A nanobody against a MoaD/ThiS family protein

The starting design is a 126-residue nanobody that sits against a MoaD/ThiS family protein from Pseudomonadota, gripping a strand, a nearby loop and a helix mainly through its CDR3. All structures here are computed, and every reported effect rests on a prediction of the interface rather than on a measurement.

Target sequence: MAHIELPSQLSSLVPAQTCFEITASNLKEVFEQIDEIAPMVRSQIFDSTGAIRQFVGLFLDEHQIHEIGHGMQPVRENSRVVIMMAVAGG

Starting nanobody: EVQLQASGGGLVQAGGSLRLSCAASGRTFSILAMAWFRQAPGKEREFVTAIKWKDGSTSYTDSVKGRFTISRDNAKNTVYLEMNSLKPEDTAVYYCATVTVLFRGWEGDEELYNYWGQGTQVTVSS

In silico complex, binder last:
Amino acid sequence: MAHIELPSQLSSLVPAQTCFEITASNLKEVFEQIDEIAPMVRSQIFDSTGAIRQFVGLFLDEHQIHEIGHGMQPVRENSRVVIMMAVAGG
Amino acid sequence: EVQLQASGGGLVQAGGSLRLSCAASGRTFSILAMAWFRQAPGKEREFVTAIKWKDGSTSYTDSVKGRFTISRDNAKNTVYLEMNSLKPEDTAVYYCATVTVLFRGWEGDEELYNYWGQGTQVTVSS
């Protein structure tokens, strides 16, 4: 299973915790699975063009993903996907 | 998307047995656990039992322990509920459900199950 960590700023958009597990083979599937239970999360991470929003960091296995593209980056068993949001002014 | 089809309900005398099945189709690779809930007339739907897909670990509500057994067949994407020593208070519509996103405390929390079957009626006469 892949481990997903969302920033605490998004806690109101998820039904339980901001850390949870899914099954996925790539980043495209990760966000599709998140859409099924937390559909408002995607727009907080990506803009309308699909680019990662300013002040959002997307990390796969400790490597920052600067452009998701079609989301074909491979996700392995026990991969960690971490989303971080910088706090403006703080 | 996952589709769930529950079957095997019916009418049985108290002390009797039934076996329910829940077959999954669609994106079955995404399934992390499956569970049975039940809803008796005039009552809220309640958790009965669950099984994790990967390790086969199970949980049961207290009122069914020792009488009900959940099992899985991963090759058929199916879970079974073997119900023995049935009592009139087991009368309910039985629903199967699945999670594809695993949160802490998921077993009894209906809001965390993202796919549900139609339900199958179990009636236990005295």

Numbering runs sequentially along each chain, with no antibody scheme. In the binder's CDR3, V101 and F103 rest against a largely nonpolar target patch around F20 and I37, while L102 pairs its backbone with that of target E21. Binder R104 and L112 meet the target's P15 to Q17 loop, and Y115 hydrogen-bonds to target E36. From CDR1, L32 touches target M1 and I22, and R27 forms a salt bridge with target E36. From CDR2, K54 forms one with target E77.

Each mutant is built on and compared with the template, meaning the best design so far. Substitutions are always in the binder.

Binder R27 has its salt bridge to target E36, and R104 lies against target Q17, bonding to it through the backbone. Do R27V and R104Q together make the nanobody bind better? No, it is predicted to bind far worse, and the template stays. Q104 keeps the hydrogen bond but not the packing, and V27 makes no lasting contact. Removing two positive charges near an acidic target may be the cost, though neither substitution is tested alone.

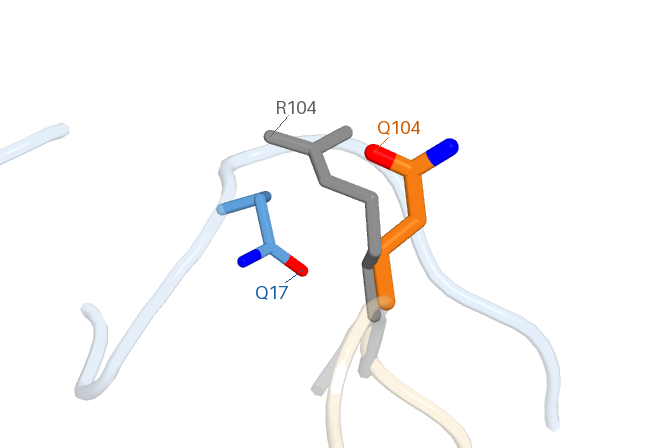
R104Q beside target Q17, with the old side chain gray, the new one orange and target residues blue. These views use one predicted model apiece and draw its polar contacts as dashes; only those that persist from model to model count as bonds in the text.

Binder F103 nestles among target P15, A16, Q17, F20 and I37. How does binding shift, if at all, with F103N? The prediction shifts sharply downward, so the substitution is dropped. The mutant cannot be placed on the target with confidence. A small polar amide probably cannot replace the broad nonpolar surface of the ring.

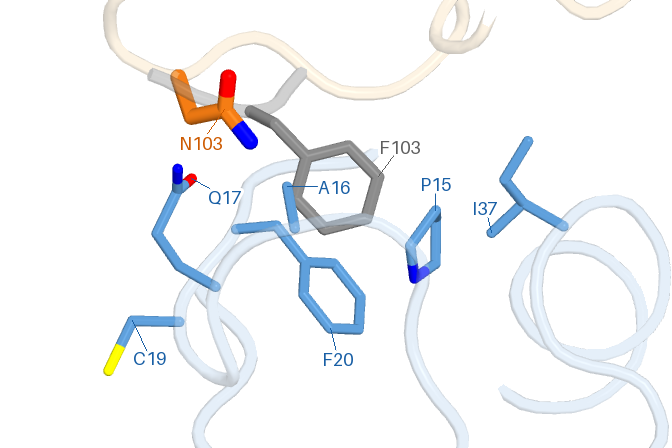
F103N overlaid on the template's pose, with target P15, A16, Q17, C19, F20 and I37.

Binder S30 only grazes target T23 and Q33, and W53 in CDR2 has no regular partner. Is the pair S30K and W53R bad news for binding? No, predicted binding rises, and both substitutions enter the template. K30 lies along target Q33 and forms a salt bridge with E36, which also gains a hydrogen bond from binder N114. R53 makes no lasting contact. The lysine suits this acidic helix and is the likelier cause, but the two effects are not separated.

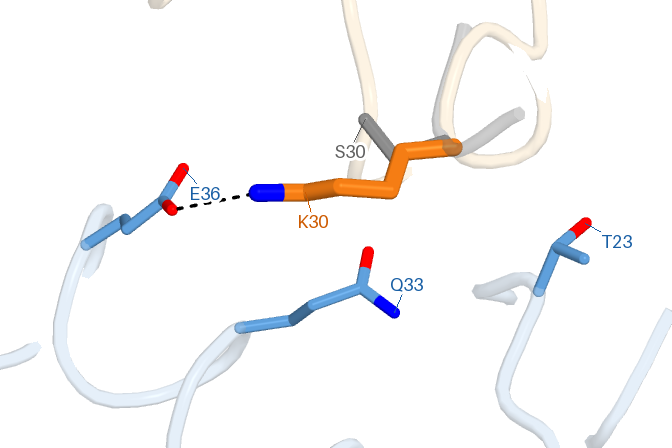
S30K with target T23, Q33 and E36.

Binder N114 now hydrogen-bonds to target E36. Does N114Q improve binding? Yes, the computed binding goes up, and Q114 is carried forward. The longer side chain trades that bond for contact with target I37, while binder L102, F103 and L112 lose their contacts with target M1, I37 and P15, respectively. The extra methylene may fit better against I37, although the contacts alone do not explain the gain.

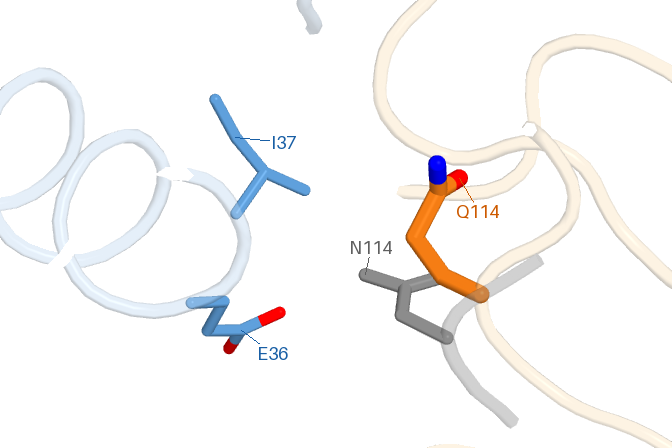
N114Q with target E36 and I37.

Binder L112 rests against target A16. Which way, if any, does L112F move binding? Downward, in the prediction, and leucine stays. F112 touches the same alanine, and binder F103 regains target I37. The larger ring finds no new partner, but nothing in the contacts accounts for the decline.

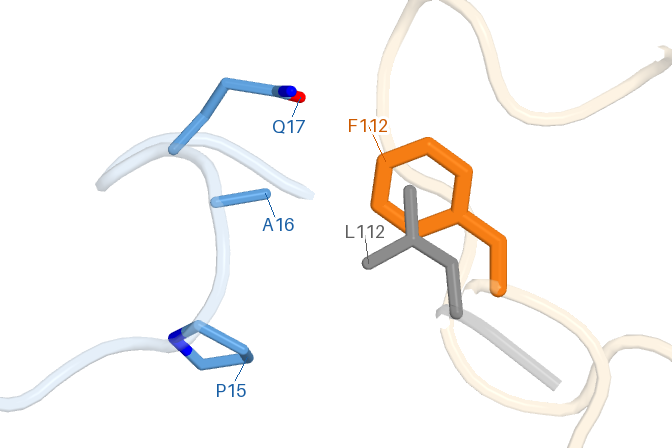
L112F with target P15, A16 and Q17.

Binder R104 holds target Q17 by a backbone hydrogen bond. Does R104P spell trouble? Yes, modelled binding suffers, and the template is unchanged. P104 keeps the bond and also lies against Q17, so the cause may be the lost positive charge or the constraint that proline puts on the loop.

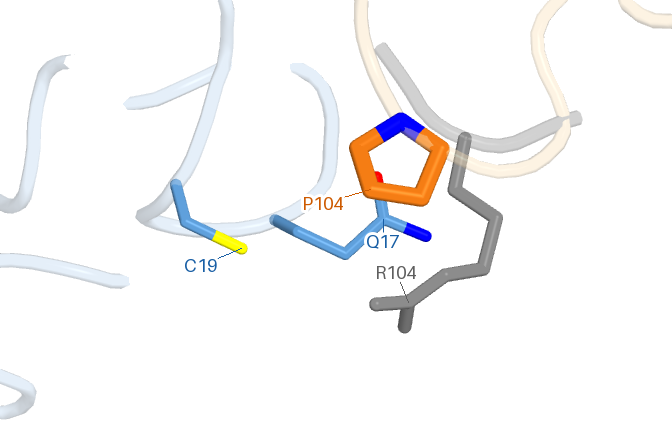
R104P with target Q17 and C19.

Binder Q114 leans on target I37. Does Q114W give a tighter binder? No, it is expected to bind far more weakly and is set aside. W114 reaches target P15, E36 and I37 and hydrogen-bonds to the E36 backbone, while binder L102 shifts its packing from target E21 to M1. The bulky indole may push CDR3 out of its preferred seat. More contacts need not mean a better fit.

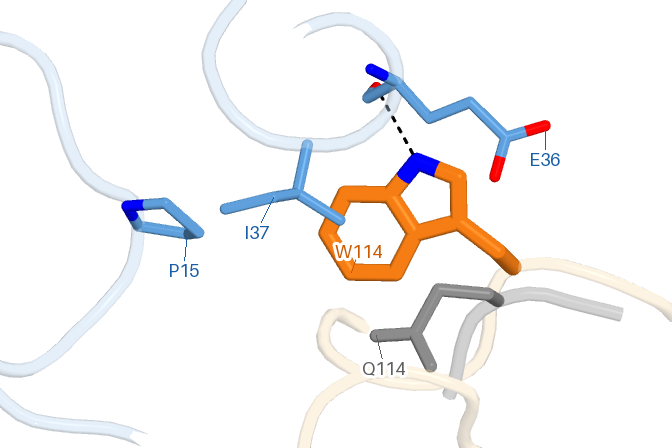
Q114W with target P15, E36 and I37.

Binder L102 pairs backbones with target E21 and lies against that residue. What happens to binding with L102K? The prediction hardly shifts, so the template keeps leucine. K102 preserves the pairing, touches target M1 and E21, and adds a salt bridge to E21. Its long hydrocarbon stem probably stands in for leucine, while the charge pair may only repay the cost of shedding water.

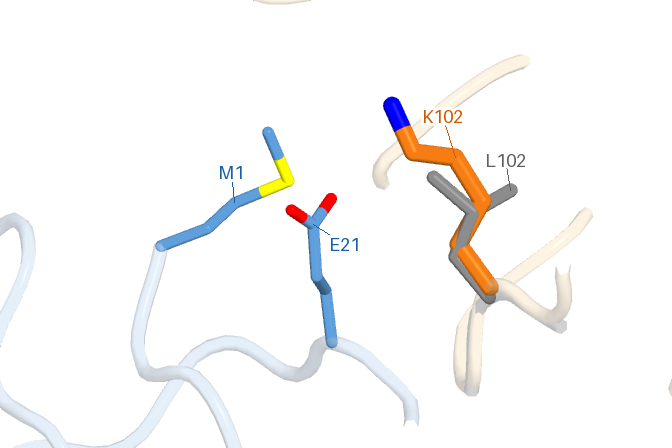
L102K with target M1 and E21.

Binder T100 brushes target E21, I22 and Q33, and Y115 hydrogen-bonds to target E36. Are T100Q and Y115N together bad news? Yes, predicted binding falls steeply, and neither is kept. Q100 remains on the fringe, N115 has no stable contact, and binder K30 loses its packing with target Q33. Asparagine may be too short to reach E36, or glutamine may disturb the base of CDR3; this mutant cannot tell us which matters.

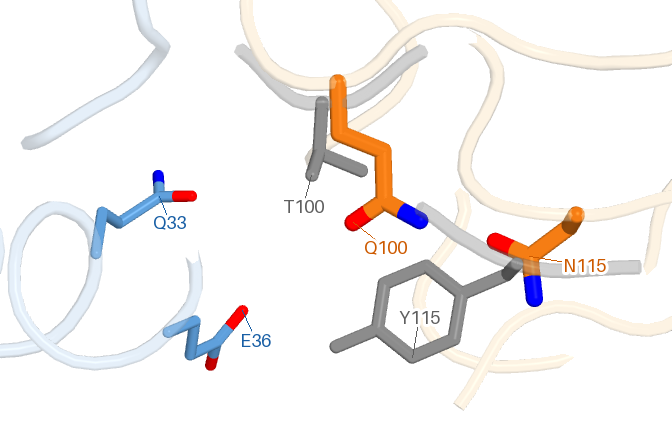
T100Q and Y115N with target Q33 and E36.

Binder F103 contacts target P15, A16, Q17 and F20. Does F103W strengthen binding? No, the computed binding is weaker, and phenylalanine remains. W103 keeps those partners, adds target I37 and hydrogen-bonds to the Q17 backbone, but binder K30 again slips off target Q33. An aromatic ring evidently fits here, though the larger one may nudge the rest of the nanobody out of place.

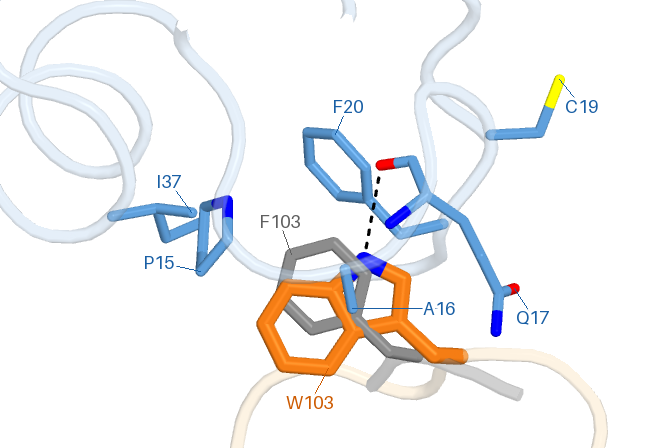
F103W with target P15, A16, Q17, C19, F20 and I37.

Starting again from F103, between the target's loop and F20, how does binding respond to F103R? It is predicted to drop a long way, and the template stands. No reliable binding pose emerges. Arginine has size but brings a charge to a mostly nonpolar patch. Together with asparagine and tryptophan, it suggests that this site wants a hydrophobic ring of about phenylalanine's size.

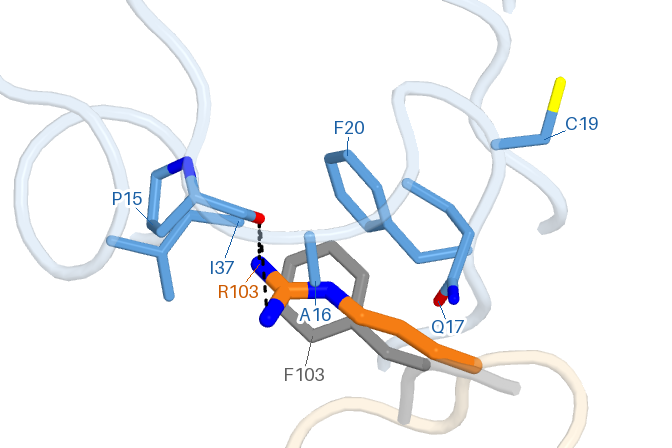
F103R with target P15, A16, Q17, C19, F20 and I37.

Binder Q114 touches target I37, and Y115 bonds to target E36. Does combining Q114L with Y115H harm binding? No, the prediction is about neutral, and the template is retained. L114 lies against target E36 and I37, H115 makes no lasting contact, and binder L102, F103 and L112 recover target M1, I37 and P15. Either the tyrosine's hydrogen bond is worth little or the added packing offsets its loss.

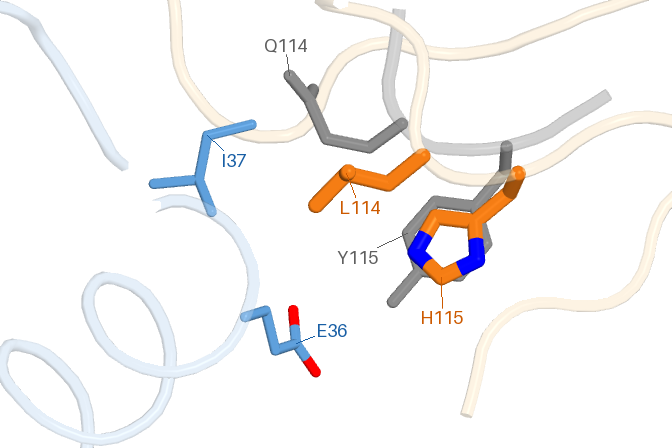
Q114L and Y115H with target E36 and I37.

Binder V101 sits against target F20, I22 and I37. Does V101I make it bind better? No, it is modelled to bind worse, so valine stays. I101 has exactly the same partners, and the contacts show no cause. One possibility is that valine already fills the space, leaving no room for another carbon.

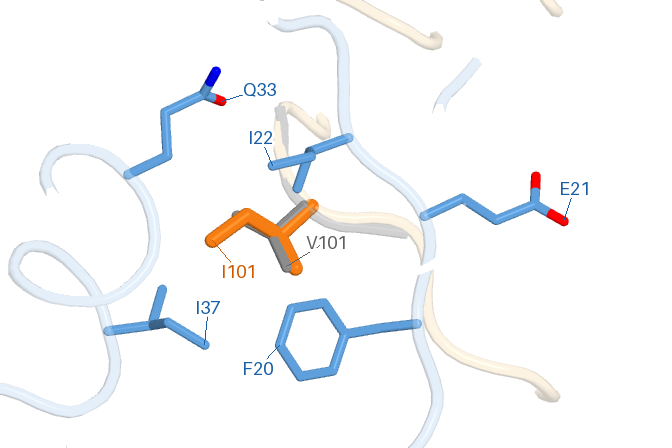
V101I with target F20, E21, I22, Q33 and I37.

Binder L102 meets target E21 through both backbone pairing and packing. How does L102I shift binding, if at all? The expected shift is downward, and the substitution is discarded. I102 keeps the pairing but loses the packing, and binder K30 no longer lies along target Q33. Isoleucine branches next to the backbone, which may stop it from reaching across E21 as leucine and lysine do.

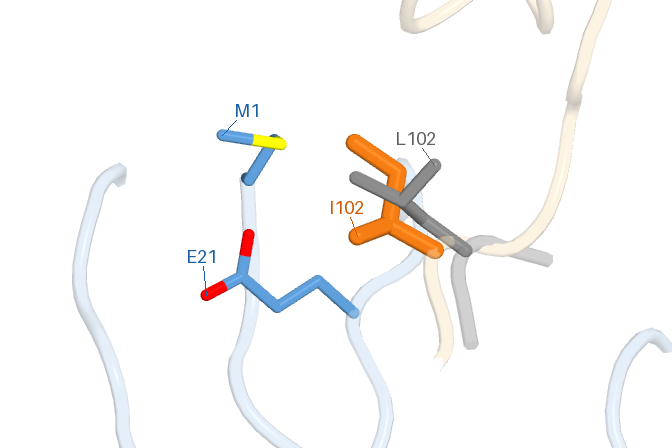
L102I with target M1 and E21.

Binder L32 touches target M1 and I22. Is L32D bad news for binding? Yes, predicted binding suffers heavily, and the template is kept. The model finds no convincing placement for this mutant. Aspartate would put a negative charge against two hydrophobic residues and near target E21, a likely mismatch on both counts.

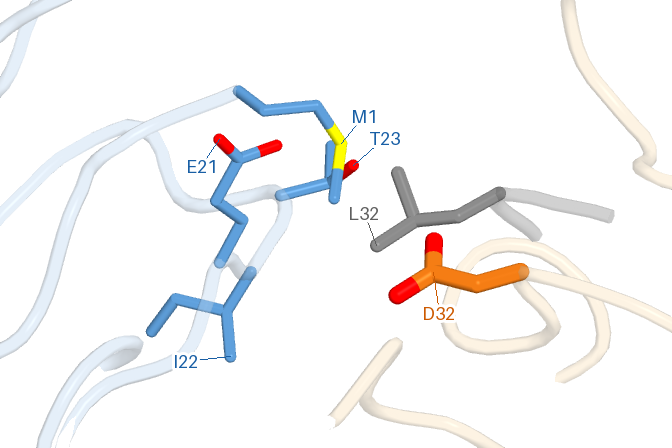
L32D with target M1, E21, I22 and T23.

The backbones of binder L102 and R104 hydrogen-bond to target E21 and Q17, respectively. Do L102P and R104T together improve binding? No, the computed binding is far worse, and both are dropped. The pose becomes too uncertain to read contacts from. Proline lacks a backbone NH and could break the pairing with the target strand, but the lost arginine may contribute too.

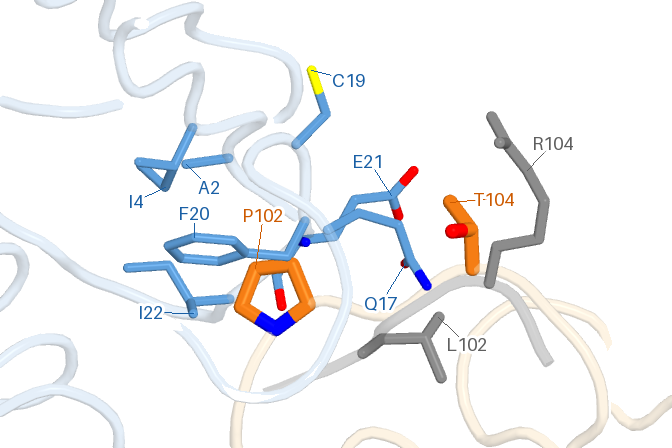
L102P and R104T overlaid on the template's pose, with target A2, I4, Q17, C19, F20, E21 and I22.

Binder K30 lies along target Q33 and forms a salt bridge with target E36. Where does K30P take binding? Steeply downward, by prediction, so lysine stays. P30 touches only target T23, binder F29 comes against target E32, Q33 and E36, and binder L102 loses its packing with target E21. Proline removes the salt bridge and probably reshapes CDR1, so the loss need not reflect charge alone.

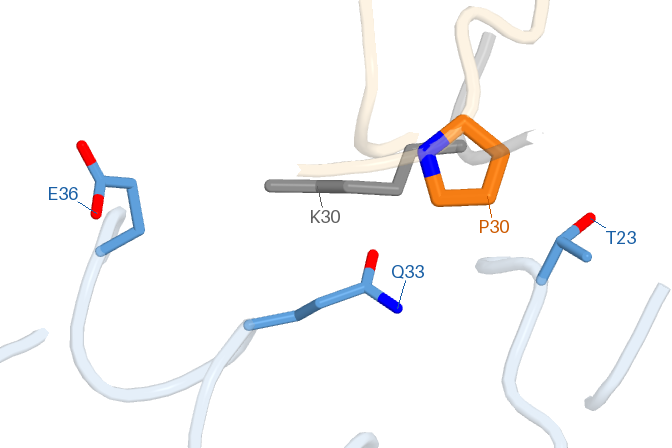
K30P with target T23, Q33 and E36.

Binder L102 pairs with and lies against target E21, while Q114 touches target I37. Are L102N and Q114M together a setback? Yes, a large one for modelled binding, and neither is adopted. N102 keeps its contacts and adds a hydrogen bond to E21, and M114 still touches I37. Elsewhere, binder L32 loses target I22 and binder F29 meets target T23 and E29. This hints at a shifted CDR1, but the loss cannot be assigned to either substitution.

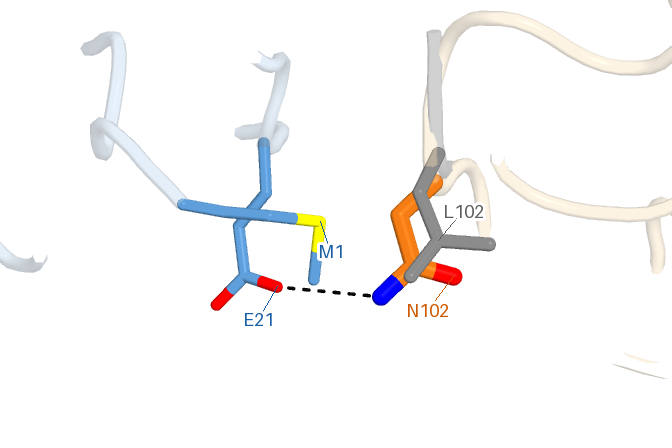
L102N with target M1 and E21.

The template's L32 rests against target M1 and I22. Does L32F make the nanobody bind better? Yes, predicted binding goes up, and this mutant becomes the template. F32 touches M1 but not I22, binder L102 regains target M1, and binder R27 forms a salt bridge with target E32. Unlike aspartate, the ring keeps this spot hydrophobic, and it may settle CDR1 in a more favorable position.

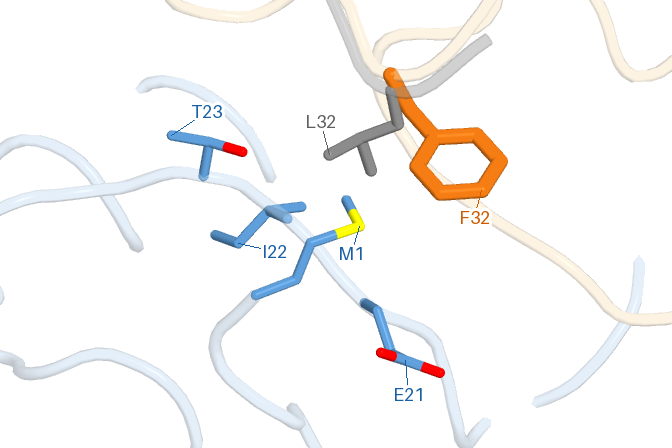
L32F with target M1, E21, I22 and T23.

That mutant is the best design overall. It carries S30K, L32F, W53R and N114Q, has a confidently modelled interface, and is predicted to bind far better than the starting design.

Final nanobody: EVQLQASGGGLVQAGGSLRLSCAASGRTFKIFAMAWFRQAPGKEREFVTAIKRKDGSTSYTDSVKGRFTISRDNAKNTVYLEMNSLKPEDTAVYYCATVTVLFRGWEGDEELYQYWGQGTQVTVSS

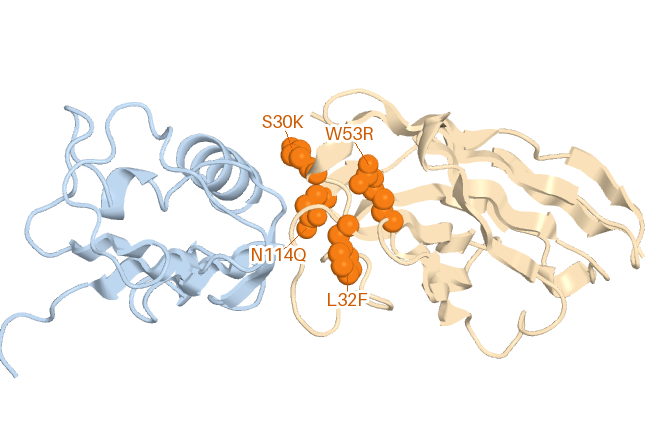
The final complex, with the target pale blue, the binder pale orange and the side chains that differ from the start as orange spheres.

Against this target, the predictions favor a closely fitted hydrophobic center. Binder position 103 does best with phenylalanine between the target's V14 to Q17 loop and F20, and position 101 prefers valine to isoleucine against target F20, I22 and I37. Position 102 needs a backbone able to pair with target E21 and a side chain, such as leucine or lysine, that can lie across it. Position 32 favors a hydrophobic residue against target M1, with phenylalanine ahead of leucine.

Around that center, the predictions favor positive charges facing the target's glutamates: binder R27 with target E32, K30 with E36 and, though never varied, K54 with E77. They also favor keeping arginine at binder position 104 beside target Q17, and glutamine at 114 against target I37. Binder Y115 bonds to target E36, but can be replaced by histidine when leucine occupies 114. The choices they disfavor are polar or charged residues at 103, aspartate at 32, proline at 30, 104 and probably 102, and extra bulk at 101, 103, 112 or 114, even when it adds contacts.